Engineer: What are we starting from, and how does it sit on the target?

Analyst: The target is ribosomal protein S18-alanine N-acetyltransferase from an Acidimicrobiales bacterium, and the design is a 72-residue minibinder. All structures and binding effects here are computed predictions, not measurements.

Engineer: Here is the target sequence: MTNKTEIQSLAFRELTFDDLDAVAAIEASVAPSPWSRTLFEGELSLPAGQRLWLVAQQADQVVGFAGVMFVGDDVHVMNIAVAPNFQRQGIARRLLATVLRRSVVSGARHATLEVRDGNDAAIELYRRFRLGPVGIRNSYYEDGEDALILWAHDIHLPSYIKLLDRLALPREAIQ

And here is the starting binder: MVRTEAQEEMFQILKEYFPGASDATIDKILRYFLKEGIDTPEALREFYQESHEELAKSPLWQLRKRGWKPRR

Structure prediction before any mutation:
């Protein structure tokens, strides 16, 4: 069976200004409080080295994106999204693995993010990356939902790099 | 969820680290640690003590304590 999996043609590359309409449309379709196109445009205008933004592309279509911010040895996952019709195919997992792997090349040693405490699917995804709960920010989101602060230390060490390489593969059998 | 005595102590420890979290959220966090093989109160406290030593060195953690938000 050679056809098929939508991930067979899946590529990961840097997000560019030409991607902004597609990225904003995906964000608007999946996020409870979506980032504006202007906010994404501002991210791409920042000096080199402060951000890393990737898109997932299937054929000529942008189907997902992820972005991180670097502060010292930390990398903060700011946003990750996959278009609704392409969800549940491992694309978010592979995006996250790829962006973290490239973050290590850029010198990151620790990864962190906030997640809605009711987002069980995202929390389970992040557990696979050893992003574990270390704090809470009460009423963090506009609708009053709390955020869990998740943390993974020493992402630059060989054991974590091996984990990232496994999580980047299609049809990951890690669950 | 029916918790053992050790798990009940872990639950109370988690309430210290996650102030204001609902019992349902604390149960979710407890299940996370059980899946990761941290299943005693002593192991849980050691995890958080070590994690907070590293977090104290983290510039993002320090910004968060001052109210910094990554979005908007």
């Amino acid at each position: 069976m050679t056809n098929k999996t939508e991930i067979q043609s899946l590529a990961f590359r840097e997000l560019t200004f030409d991607d902004l309409d597609a990225v904003a449309a995906i964000e608007a379709s999946v996020a409870p409080s979506p980032w504006s196109r202007t906010l994404f445009e501002g991210e791409l205008s920042l000096p080199a080295g402060q951000r890393l933004w990737l898109v997932a592309q299937q054929a000529d279509q942008v189907v997902g994106f992820a972005g991180v911010m670097f502060v010292g040895d930390d990398v903060h996952v700011m946003n990750i999204a996959v278009a609704p019709n392409f969800q549940r195919q491992g694309i978010a997992r592979r995006l996250l693995a790829t962006v973290l792997r490239r973050s290590v090349v850029s010198g990151a040693r620790h990864a962190t993010l906030e997640v809605r405490d009711g987002n069980d699917a995202a929390i389970e995804l992040y557990r696979r990356f050893r992003l574990g709960p270390v704090g809470i920010r009460n009423s963090y989101y506009e609708d009053g939902e709390d955020a869990l602060i998740l943390w993974a230390h020493d992402i630059h060490l060989p054991s974590y790099i091996k984990l990232l390489d496994r999580l980047a593969l299609p049809r990951e059998a890690i669950q | 969820m029916v918790r053992t005595e050790a798990q009940e102590e872990m639950f109370q420890i988690l309430k210290e680290y996650f102030p204001g979290a609902s019992d349902a959220t604390i149960d979710k966090i407890l299940r996370y640690f059980l899946k990761e093989g941290i299943d005693t109160p002593e192991a849980l406290r050691e995890f958080y003590q070590e994690s907070h030593e590293e977090l104290a060195k983290s510039p993002l953690w320090q910004l968060r304590k001052r109210g910094w938000k990554p979005r908007r």

Analyst: Binder Phe18, Ile29, Tyr32 and Phe33 gather around target Pro133, on an exposed strand. Helix 2 also forms salt bridges to target Asp120, Glu124 and Arg127. Further along, binder Leu55, Leu60 and Trp61 cover a largely hydrophobic surface that includes target Val71, Val134, Ile149 and Trp151, and the binder's tail runs past target Arg137 and Tyr140.

Engineer: What does the substitution p.Tyr48Trp do in binder helix 3?

Analyst: Predicted affinity increases over the starting design. Tyrosine donates a hydrogen bond to the backbone of target Pro133, whereas tryptophan rests against target Val134. Binder His52 also gains contact with Val134, including a hydrogen bond to its backbone. Better coverage of that valine probably outweighs the lost bond. This variant becomes the running best.

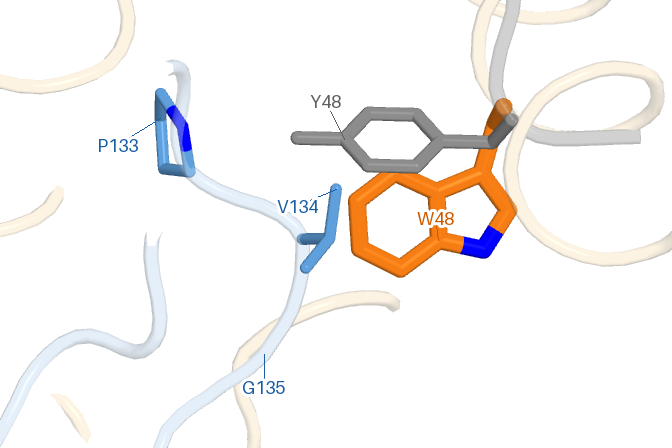
The p.Tyr48Trp substitution beside target Pro133, Val134 and Gly135, with the old side chain gray, the new one orange and target residues blue. These views use one predicted model apiece and draw its polar contacts as dashes; some don't hold up in repeat predictions, and the text doesn't count them.

Engineer: How about p.Gly67Ser, in the loop after helix 4?

Analyst: It decreases predicted affinity relative to the running best. Either residue only grazes target Arg137, but binder Trp68 loses its backbone hydrogen bond to that arginine while binder Arg64 gains one. Glycine may allow a loop shape that serine strains, so Gly67 stays.

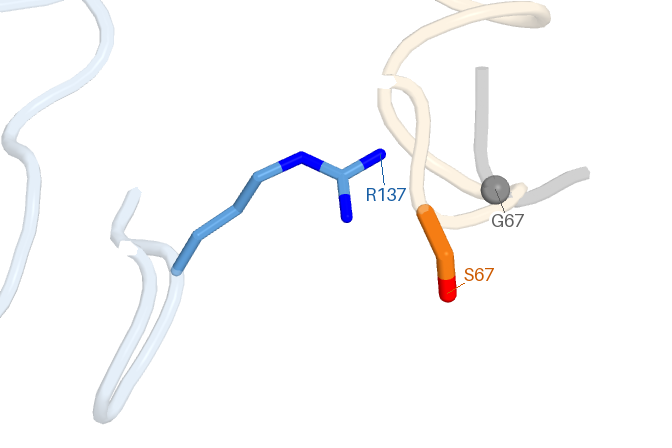
The p.Gly67Ser substitution next to target Arg137.

Engineer: And p.Lys28Ser in helix 2, with p.Lys69Trp in the tail?

Analyst: Predicted affinity decreases, and neither is kept. Lys28 forms a salt bridge with target Asp120 and a hydrogen bond to the backbone of target Asp117, and the short serine loses both. Trp69 extends the lysine's contact with target Tyr140 to Glu114, Arg137 and Ile149, but binder Trp68 loses its backbone bond to Arg137. Either substitution could be responsible.

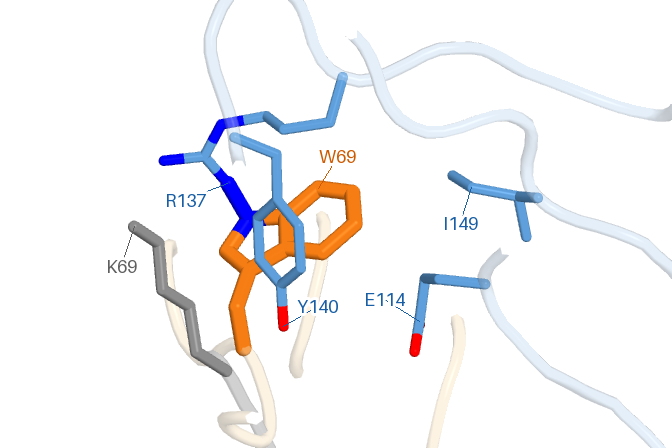
The p.Lys69Trp substitution among target Glu114, Arg137, Tyr140 and Ile149.

Engineer: What happens with p.Phe33Leu in helix 2 and p.Trp61Ala in helix 4?

Analyst: There is a large decrease in predicted affinity. Phe33 lies against target Pro133, and Trp61 covers target Val134 and Ile149. Neither smaller replacement keeps a stable contact. Uncovering hydrophobic surface is a likely cause, though this variant cannot divide the cost between the two sites. Both are dropped.

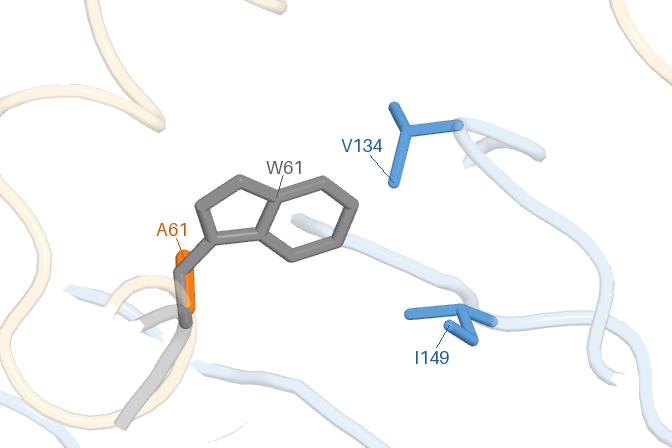
The p.Trp61Ala substitution opposite target Val134 and Ile149.

Engineer: What about the reversion p.Trp48Tyr, together with p.Arg64Lys in helix 4?

Analyst: Predicted affinity is essentially unchanged. Tyr48 regains its bond to the backbone of target Pro133 and gives up contact with Val134. Lys64 keeps the arginine's hydrogen bonds to target His76 and Thr112 and its salt bridge to Glu114, without the charge conflict with target Arg137. That relief might offset losing Trp48, but the effects are not separated. The running best stands.

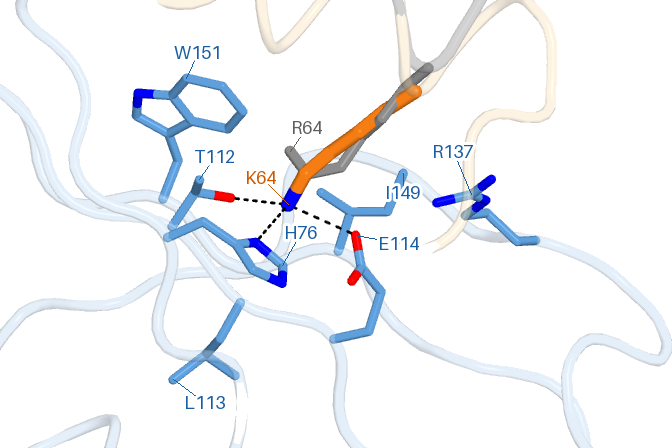
The p.Arg64Lys substitution near target His76, Thr112, Glu114 and Arg137.

Engineer: How does p.Lys35Met fare in helix 2?

Analyst: It leaves predicted affinity about level. The lysine pairs with target Glu124 but also sits near the positive target Arg127. Methionine still touches Arg127 and removes both the attraction and the repulsion, which may roughly cancel. Lys35 remains.

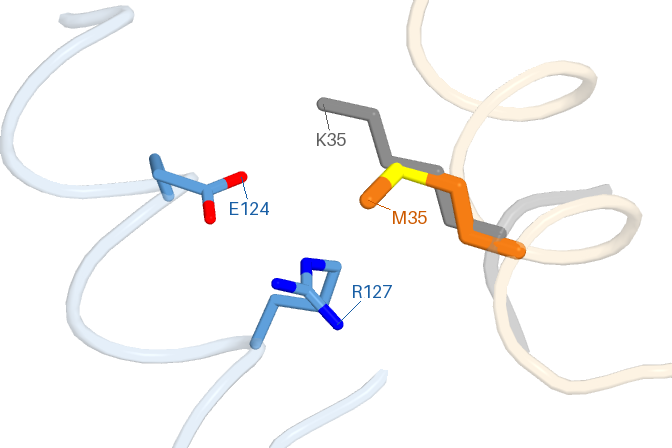
The p.Lys35Met substitution beside target Glu124 and Arg127.

Engineer: And p.Phe33Arg, in the same helix?

Analyst: Predicted affinity hardly moves. Arginine preserves the phenylalanine's contact with target Pro133 and adds a hydrogen bond to its backbone, while binder Glu36 loses its salt bridge to target Arg127. An aromatic ring appears unnecessary here if the side chain reaches the proline. The substitution is not adopted.

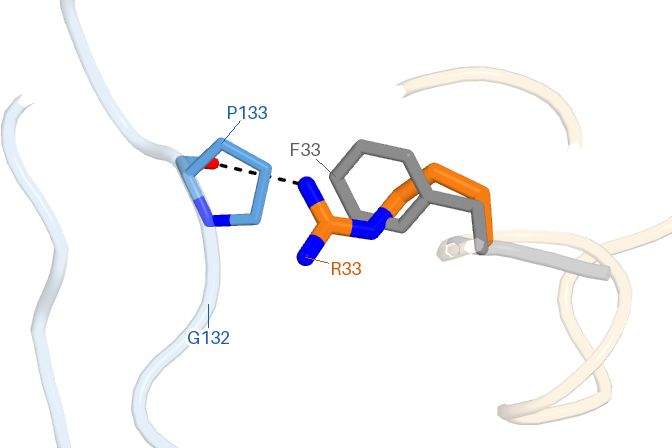
The p.Phe33Arg substitution near target Gly132 and Pro133.

Engineer: What comes of p.Phe18Tyr in the loop before helix 2, plus p.Arg71Asp in the tail?

Analyst: Predicted affinity decreases sharply, so both are discarded. Tyr18 keeps the phenylalanine's contacts along target Pro133 to Ile136 and adds a hydrogen bond to the Pro133 backbone. Arg71 leans on target Leu39, whereas aspartate only brushes Leu39 and Trp35. Burying a hydroxyl or reversing the tail's charge could be costly, but the contacts do not explain so large a drop.

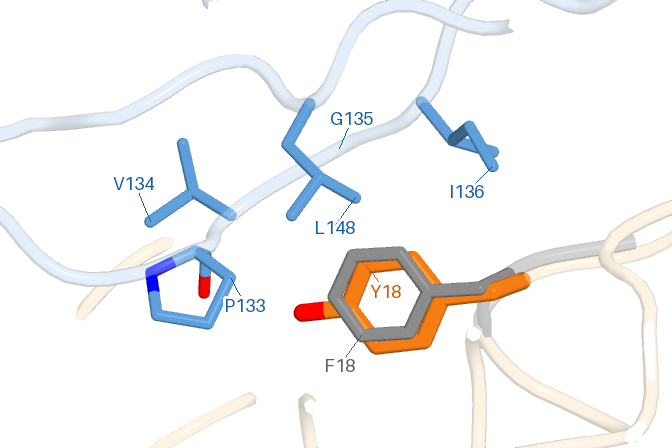
The p.Phe18Tyr substitution along target Pro133, Val134, Gly135 and Ile136, with Leu148.

Engineer: What about p.Lys28His, with p.Ser58Val in the loop before helix 4?

Analyst: The decrease in predicted affinity is large. No reliable binding arrangement emerges, so the new contacts are unknown. In the running best, Lys28 engages target Asp117 and Asp120, while Ser58 hydrogen-bonds to target Asp74 and touches Trp151. Histidine is shorter than lysine and mostly neutral, and valine has no hydroxyl, so both polar anchors may be lost. Neither is retained.

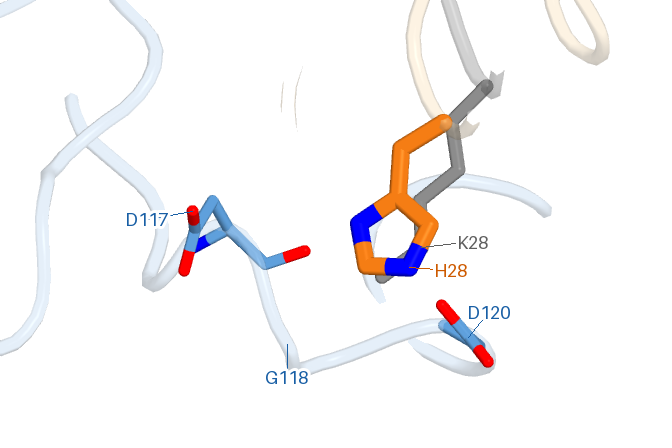
The p.Lys28His substitution site, with target Asp117, Gly118 and Asp120.

Engineer: And p.Ser58Thr combined with p.Arg71Tyr?

Analyst: This pair decreases predicted affinity steeply and is set aside. Thr58 touches target Asp74 and Trp151 but lacks serine's hydrogen bond, and binder Leu60 loses its backbone bond to Asp74. Residue 71 shifts from target Leu39 to Trp35 and Met78. Threonine and valine both branch near the backbone, which may crowd position 58, although neither appears without a second substitution.

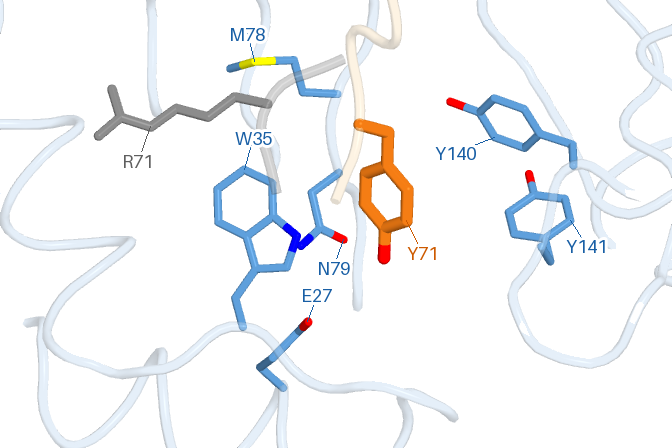
The p.Arg71Tyr substitution near target Trp35, Met78 and Tyr140, with the old binder laid onto the new pose.

Engineer: What does p.Phe33Tyr do?

Analyst: It makes no appreciable difference to predicted affinity. The ring's contact with target Pro133 gives way to a hydrogen bond with that residue's backbone, apparently an even trade. Phe33 stays.

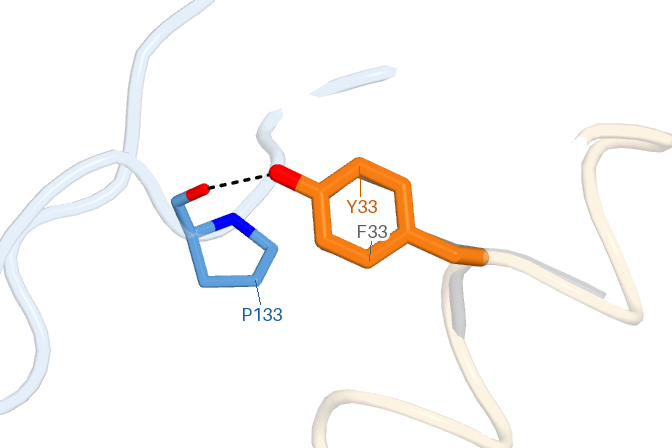
The p.Phe33Tyr substitution beside target Pro133.

Engineer: How about p.Glu54Arg in helix 3, with p.Arg64Ile?

Analyst: Predicted affinity increases. Arg54 keeps the glutamate's contact with target His153 and adds a salt bridge to target Asp154. Ile64 gives up the arginine's bonds to target His76, Thr112 and Glu114, but lies against target Arg137 without repelling it. Binder Leu60 and Trp61 also gain contact with target Trp151, and binder Leu55 with His153. Better charge matching and a closer hydrophobic fit may both contribute, with neither substitution isolated. Both join Trp48 in the running best.

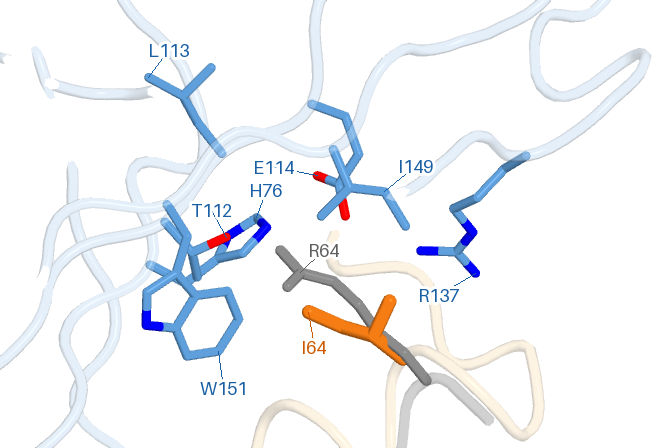
The p.Arg64Ile substitution among target His76, Thr112, Glu114 and Arg137.

Engineer: What follows from p.Ser51Gln in helix 3?

Analyst: Predicted affinity holds steady. Serine only skims target Val134 and His153, while the longer glutamine hydrogen-bonds to His153. That bond may merely replace one with water. Ser51 is retained.

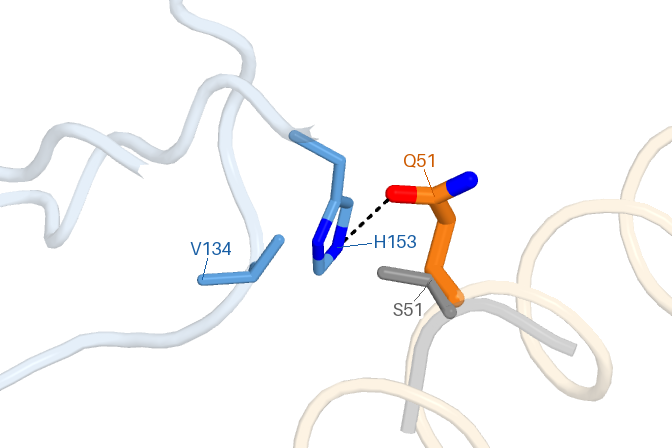
The p.Ser51Gln substitution near target Val134 and His153.

Engineer: And p.Phe47Tyr with p.Leu55Asn, both in that helix?

Analyst: Together they leave predicted affinity much the same. Phe47 has no persistent target contact, whereas tyrosine bonds to the backbone of target Gly132 and Pro133. Asn55 loses leucine's contact with target Val134, still touches Trp151, and hydrogen-bonds to Trp151 and His153. The polar gains may balance the hydrophobic loss. Neither is carried forward.

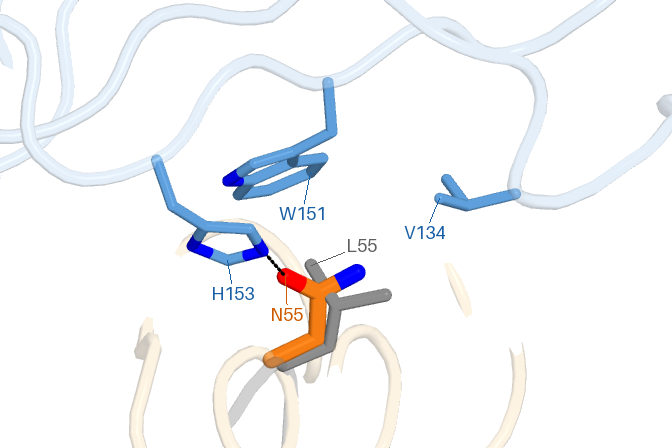
The p.Leu55Asn substitution beside target Val134, Trp151 and His153.

Engineer: What about p.Trp61Val?

Analyst: It brings a large decrease in predicted affinity. Tryptophan spans target Val134, Ile149 and Trp151, but valine reaches only Thr112 and Trp151. Binder Leu55 and Leu60 also lose contacts, as does the backbone of binder Gly67. This single substitution suggests that the site needs bulk as well as hydrophobicity, consistent with the earlier alanine variant. Trp61 stays.

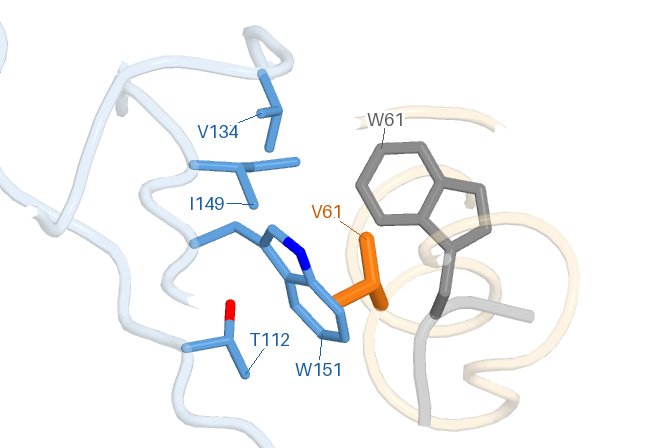
The p.Trp61Val substitution among target Thr112, Val134, Ile149 and Trp151.

Engineer: Which design comes out best overall?

Analyst: The one carrying p.Tyr48Trp, p.Glu54Arg and p.Arg64Ile. Its predicted affinity is far above the starting design's, and its interface is modelled with confidence.

Its sequence is: MVRTEAQEEMFQILKEYFPGASDATIDKILRYFLKEGIDTPEALREFWQESHERLAKSPLWQLIKRGWKPRR

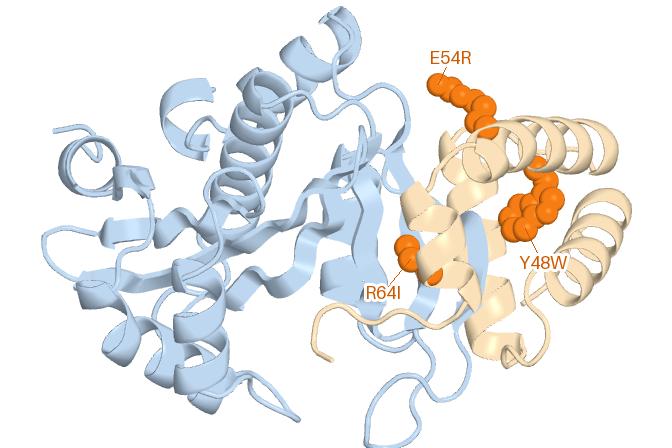
The whole final complex, with the target pale blue, the binder pale orange and side chains that differ from the start as orange spheres.

Engineer: So what does this target want from a binder?

Analyst: The predictions favor broad hydrophobic coverage of target Pro133, Val134, Ile149 and Trp151, supplied by binder Phe18, Trp48, Leu60 and Trp61. The evidence is clearest for large rings at 48 and 61. Around that core, they favor Arg54 opposite target Asp154 together with an uncharged Ile64 beside target Arg137. Lys28 near target Asp120, Ser58 at target Asp74 and Arg71 in the tail look worth keeping, though the evidence comes only from paired substitutions.

Binder positions 33, 35 and 51 tolerate some variety, but extra hydrogen bonds at 33 and 51 bring no predicted gain. The predictions argue against shrinking Trp61 or putting serine in place of Gly67 and, less certainly, against a branched side chain at 58.